Biochemist: An arginine sits on a helix, right beside an aspartate, in this site on a histidine kinase from Desulfobacterales.

The target is: MKDVFTICVLDDEPIVGDRLKPELEEDGYEVEVFTDSASAIRRLDEKCFDIFITDLKMEGVDGMGFLEKVKESCKNSEVIMITGYATLESVRESFVRGAYDVIAKPFRIDEIRAAVKKARSRVRKTRG

The starting nanobody is: EVQLVESGGGLVQAGGSLRLSCVASGITIDGSDLAWYRQPPGNERDWVATITSRGTYYADSVKGRFTVSRDNAKNTLYLQMNSLEPEDTATYYCWDYDAGIWGQGTLVTVSS

The two are predicted to dock like this:
Amino acid sequence: MKDVFTICVLDDEPIVGDRLKPELEEDGYEVEVFTDSASAIRRLDEKCFDIFITDLKMEGVDGMGFLEKVKESCKNSEVIMITGYATLESVRESFVRGAYDVIAKPFRIDEIRAAVKKARSRVRKTRG
Amino acid sequence: EVQLVESGGGLVQAGGSLRLSCVASGITIDGSDLAWYRQPPGNERDWVATITSRGTYYADSVKGRFTVSRDNAKNTLYLQMNSLEPEDTATYYCWDYDAGIWGQGTLVTVSS
């Protein structure tokens, strides 16, 4: 039934989505990019993505708020947080709230590709 | 070997201006996606500005005050910082998205 894994990228730094989208699409994923949390939240009313990649620090609803919204609305999804400030506290809080992984900014594209591949494997297992 | 070296930091009074440079070696910056990040003392490294072949982008906190530019002939990325405030105090780093590297940083201190 499900032929393509879907990814949502939310980051207010436009270059993040612009670089990630073509690379992840080359890997066979369907990718949608958002630069503001309000737009991404509105999209959740229409569909759940398999994997979310979200910046922690944003205007409006921040990445922790977005993570909570995703976990409420999309039980089978995994969330990868990206952050410019990977303190023990912020990393721990992300995992307590249900993040699959936390990656420091700036990051290499290959770090994201690897995290997505691992998250995809977990999503497949939970769907059976 | 690809290397980025930031310079131009220093002590400046609030309201002042400063221009930072980032000289690349081992790569040409022509066609690269490049950014400035900054790390205030005791805080996270924050995005400041990005320059691509398609344009320039700025964090809201610096819009209207900072300008990113490049000189391909000198293989150098610049950050012009105007109307500086104490909150701009940080170590500034340039980042090359294609090479996945950044430099050692240059310290900017803005006194009130």

Numbering each chain sequentially, with no antibody scheme, how do they meet?

Structural biologist: The structures, and the outcomes judged from their interfaces, are all computed rather than measured. That arginine, target R19, pairs with nanobody D33 and D98. Nearby, target P14 and I15 offer nonpolar surface, while nanobody W95 and W102 rest against a target loop carrying P106, F107 and R108.

Biochemist: What does changing the nanobody by D33Q+G100M do?

Structural biologist: It is predicted to diminish binding. D33, in CDR1, lies against target I15 and forms a salt bridge with R19, which neutral glutamine cannot do. G100, in CDR3, only grazes target R108. The variant has no reliable pose, so the start remains the current lead.

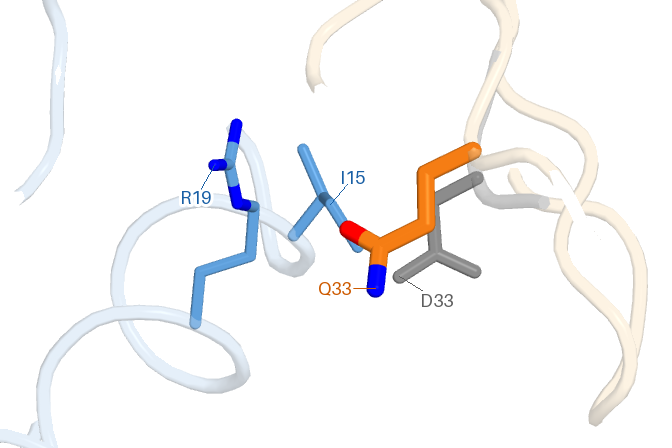
D33Q beside target I15 and R19, with the old side chain gray, the new one orange and target residues blue. Each close-up shows one of several predicted models, with close polar atoms joined by dashes; a bond that most other predictions lack is treated as absent in the text.

Biochemist: And T52S+G100F?

Structural biologist: That scores far above the start and becomes the current lead. Position 52 skims target I15 either way, but F100 packs against target P106, F107 and R108. Elsewhere, nanobody R54 gains contact with target D18, and nanobody Y37 leaves target P106. The ring probably covers surface that glycine leaves bare, though neither change is tested alone.

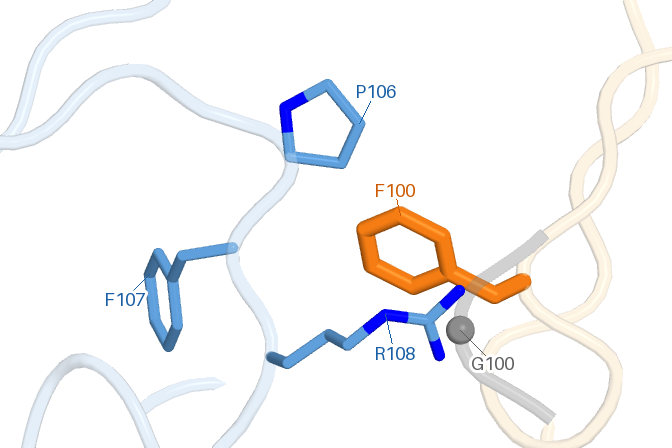
G100F with target P106, F107 and R108.

Biochemist: How about D33L+Y57D?

Structural biologist: It comes out far behind in the prediction, with no dependable placement. Leucine cannot pair with target R19, and aspartate replaces the CDR2 ring resting on target P14. Either could matter.

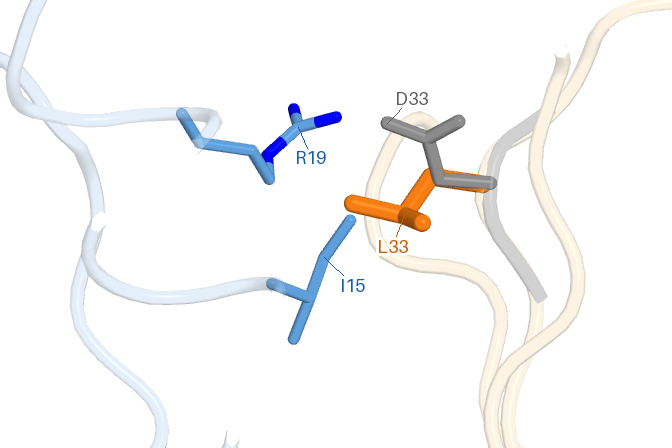
D33L near target I15 and R19, laid onto the earlier design's pose.

Biochemist: What happens with D33H+F100L?

Structural biologist: This is a much poorer predicted binder, and its pose is uncertain. Histidine lacks the negative charge facing target R19, and leucine may cover the target loop less fully than phenylalanine.

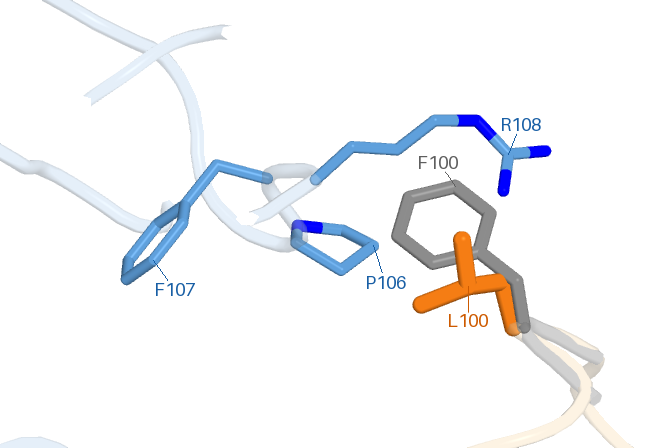
F100L overlaid on the earlier design's pose, with target P106, F107 and R108.

Biochemist: Where does G55R+F100Q land?

Structural biologist: Far below the current lead. Nanobody G55 has no consistent target contact, whereas F100 lies along the target loop. Trading that ring for a polar amide is a plausible cost, but neither new residue can be placed reliably.

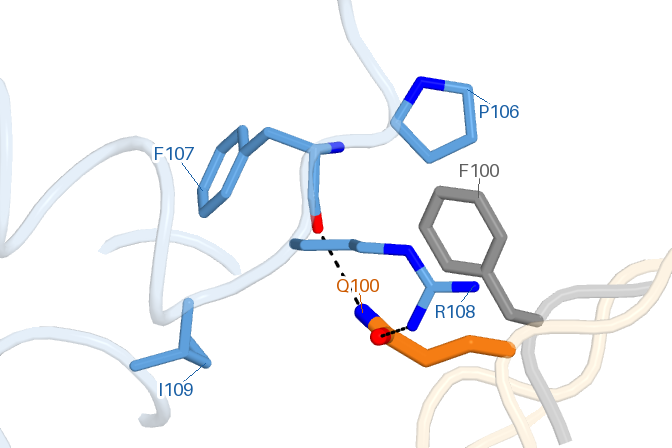
F100Q beside target P106, F107, R108 and I109.

Biochemist: What about S52N+Y97A?

Structural biologist: It is expected to hurt badly. S52 only brushes target I15, but Y97, in CDR3, leans on both I15 and R19. Alanine is presumably too short to do that, although the new geometry is unresolved.

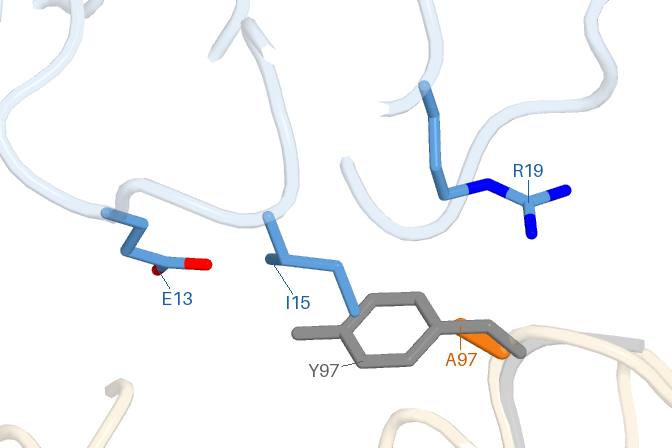
Y97A with target E13, I15 and R19.

Biochemist: And D98E+F100R?

Structural biologist: Predicted binding diminishes sharply, and no clear pose emerges. Glutamate keeps the charge that pairs with target R19 but lengthens the side chain. Arginine at 100 would put a positive charge near target R108, possibly repelling it.

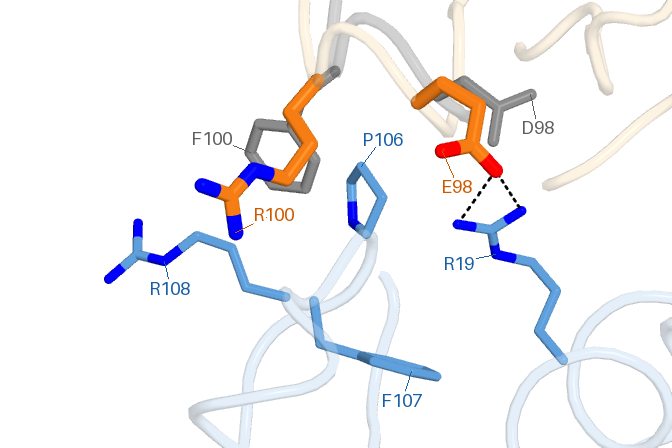
D98E+F100R with target R19, P106, F107 and R108.

Biochemist: How does D33Q+R54Y fare?

Structural biologist: It scores far below the current lead, where D33 forms a salt bridge with target R19, as R54 does with target D18. Neutral replacements would forfeit that charge matching, though where they settle is unclear.

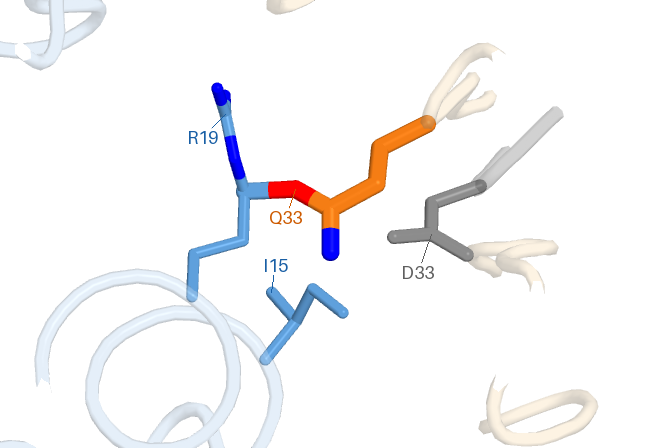
D33Q next to target I15 and R19.

Biochemist: What of R54P+Y97E?

Structural biologist: That falls well behind in the prediction, without a trustworthy pose. Proline removes the charge facing target D18 and may distort CDR2, while glutamate seems a poor substitute for a ring against target I15.

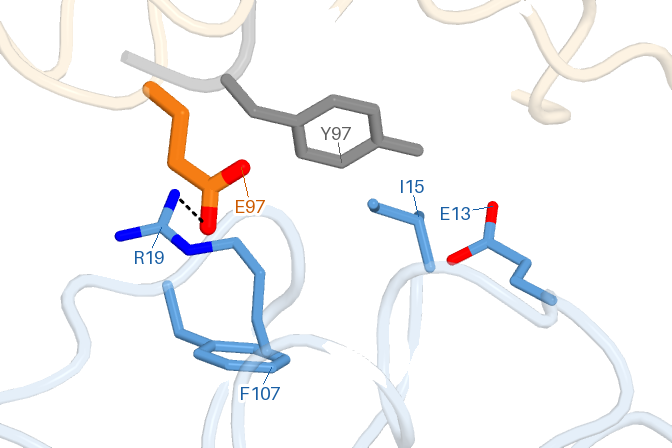
Y97E among target E13, I15, R19 and F107.

Biochemist: And T50I+Y57E?

Structural biologist: A far poorer predicted binder, with uncertain contacts. In the current lead, T50 touches target I15 and Y57 touches target P14. Isoleucine might crowd its spot, and glutamate brings negative charge toward an already acidic stretch of the target.

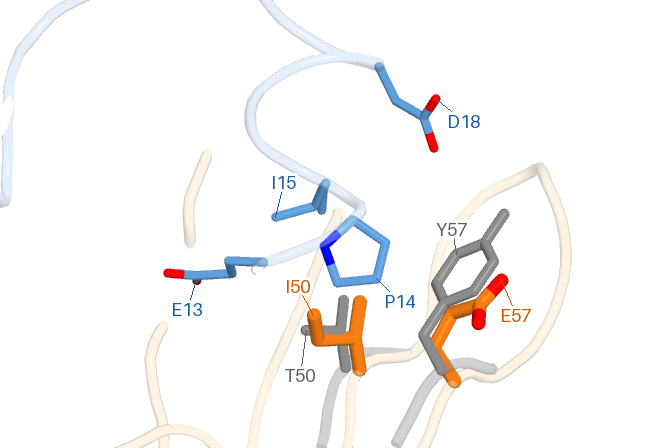
T50I+Y57E with target E13, P14, I15 and D18.

Biochemist: What does D98Q+F100Q give?

Structural biologist: It is predicted to diminish binding greatly. The variant gives up an acid paired with target R19 and the ring on the target loop. With no credible pose, the blame cannot be divided.

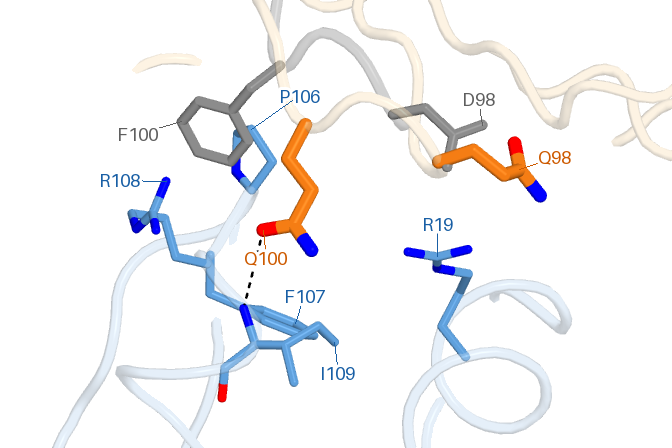
D98Q+F100Q near target R19, P106, F107 and R108.

Biochemist: How about Y57L+F100L?

Structural biologist: This scores far below the current lead and cannot be positioned reliably. Leucines replace the rings against target P14 and the target loop, suggesting that hydrophobicity alone is insufficient in at least one of those places.

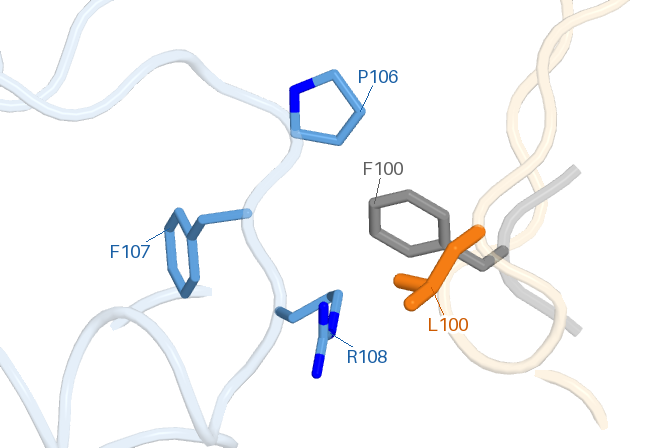
F100L beside target P106, F107 and R108.

Biochemist: And S52Y+F100L?

Structural biologist: It comes out behind in the prediction. Where serine scarcely reaches target I15, Y52 packs against I15 and D18 and hydrogen-bonds to D18. However, L100 holds only target R108, losing P106 and F107. The added helix contacts apparently fail to repay the lost loop coverage.

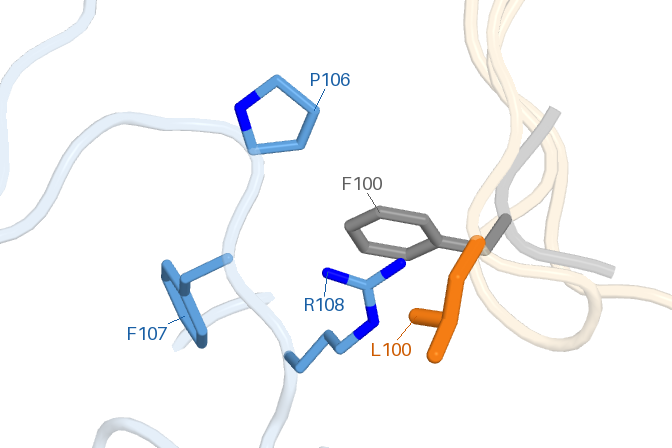
F100L with target P106, F107 and R108.

Biochemist: What happens with Y97Q+F100W?

Structural biologist: The pair is expected to hurt severely, and the pose is doubtful. Glutamine removes the ring against target I15 and R19. Tryptophan may be too bulky for the target loop, but this variant cannot establish that.

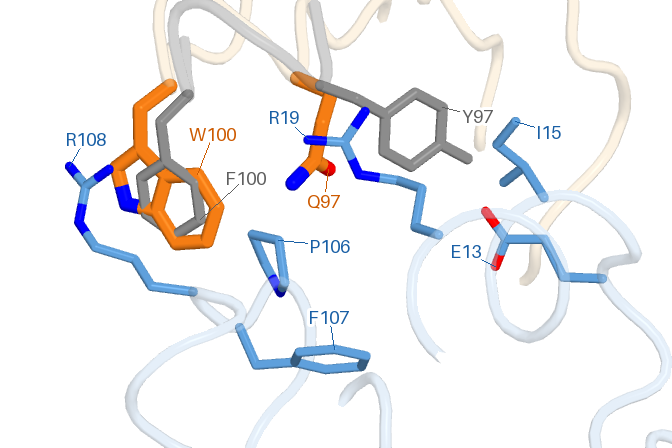
Y97Q+F100W with target I15, R19, P106, F107 and R108.

Biochemist: Where does R54K+Y97Q stand?

Structural biologist: Far behind in the prediction, with no settled arrangement. Lysine could in principle still pair with target D18, so suspicion falls more on losing the ring against target I15 and R19.

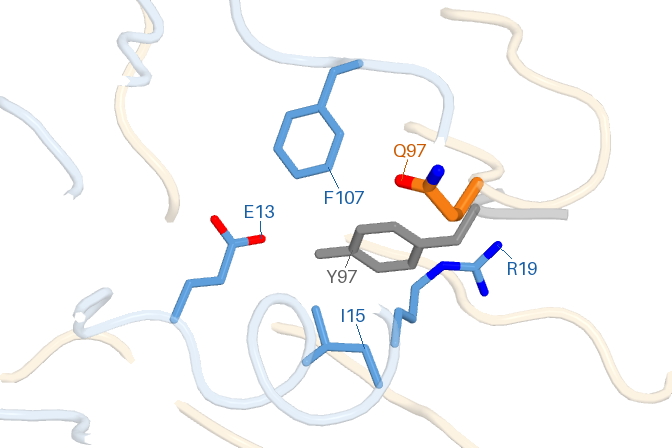
Y97Q among target E13, I15, R19 and F107.

Biochemist: And D33W+D98Y?

Structural biologist: It is a much poorer predicted binder. Bulky aromatics replace the acids around target R19, presumably leaving its charge without a partner, though their own contacts are uncertain.

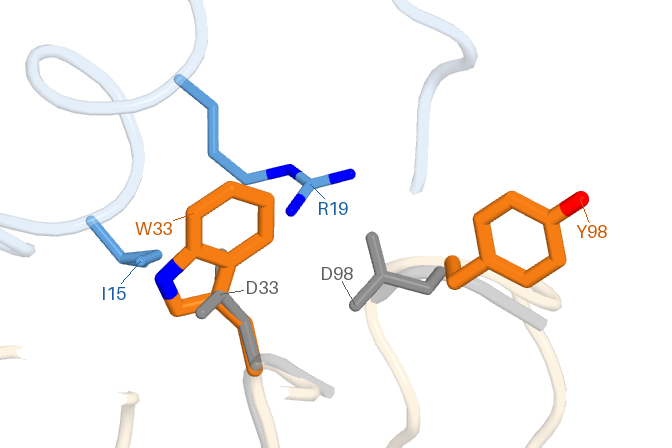
D33W+D98Y laid onto the earlier design's pose, near target I15 and R19.

Biochemist: What about D30E+Y97F?

Structural biologist: That is predicted to boost binding and becomes the current lead. Position 30, in CDR1, makes no lasting target contact either way. F97 keeps the packing against target I15 and R19 and adds a backbone hydrogen bond to R19. The tyrosine hydroxyl looks dispensable, but neither change can take sole credit.

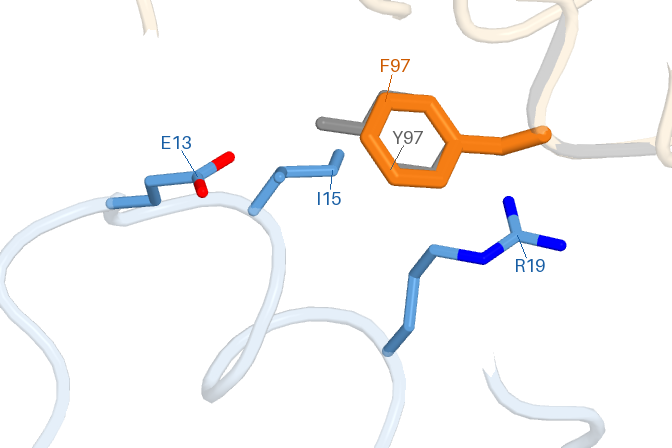
Y97F beside target E13, I15 and R19.

Biochemist: How does F97Y+F100Q fare?

Structural biologist: It scores far below the current lead. Y97 retains the packing and the backbone bond to target R19, so that bond does not require phenylalanine. Q100 loses target P106 and merely brushes F107, R108 and I109, which points to position 100 as the likelier cost.

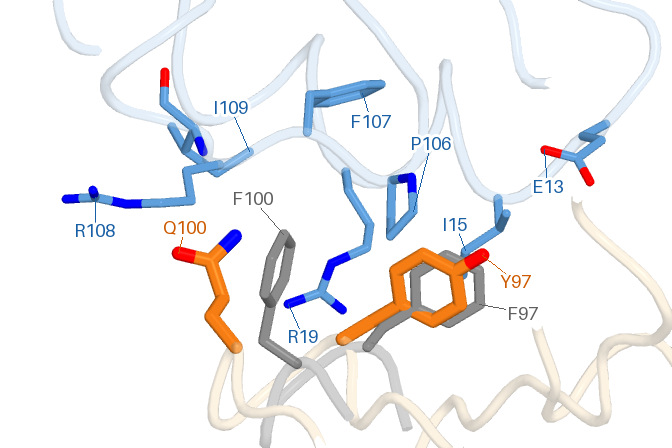
F97Y+F100Q with target I15, R19 and P106 through I109.

Biochemist: And G55R+Y57T?

Structural biologist: It comes out ahead in the prediction and becomes the current lead. R55 forms a salt bridge with target D18, where glycine has no regular contact, and T57 still rests on target P14. Nanobody E44 also gains a salt bridge with target K57. The added charge pairing plausibly helps, though the changes are not separated.

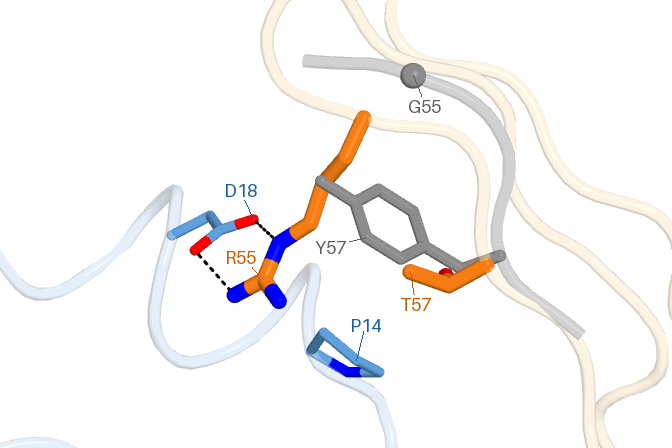
G55R+Y57T with target P14 and D18.

Biochemist: Which design is best overall?

Structural biologist: The one carrying D30E+T52S+G55R+Y57T+Y97F+G100F, a far better predicted binder than the start, with a confidently modelled interface.

Its sequence is: EVQLVESGGGLVQAGGSLRLSCVASGITIEGSDLAWYRQPPGNERDWVATISSRRTTYADSVKGRFTVSRDNAKNTLYLQMNSLEPEDTATYYCWDFDAFIWGQGTLVTVSS

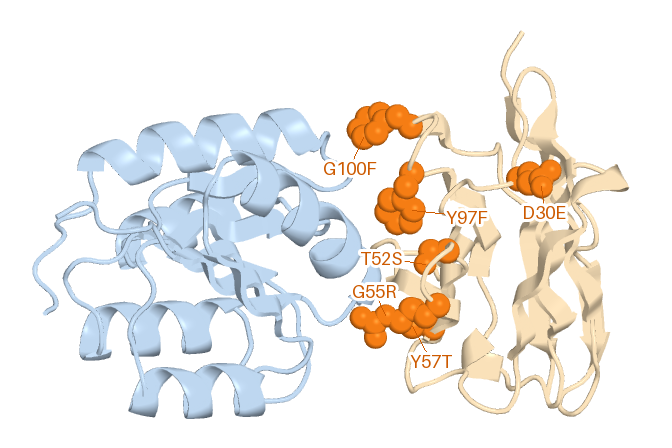
The final complex, with the target pale blue, the nanobody pale orange and side chains differing from the start as orange spheres.

Biochemist: So what does this target want from a binder?

Structural biologist: The predictions favor matched charges along the helix: nanobody acids at 33 and 98 for target R19, and arginines at 54 and 55 for target D18. They also favor phenylalanine at 100, across target P106, F107 and R108, and an aromatic ring at 97, against target I15 and R19. Threonines at 50 and 57 suffice for target I15 and P14.

Around that core, nanobody Y37 and W47 meet target E13, nanobody E44 and D46 pair with target K57, and nanobody W95 and W102 cover target P106.

Because the changes come in pairs, individual preferences remain inferences. Still, the predictions argue against removing the nanobody's acids at 33 and 98, putting an acid at 57, losing the ring at 97 or replacing F100.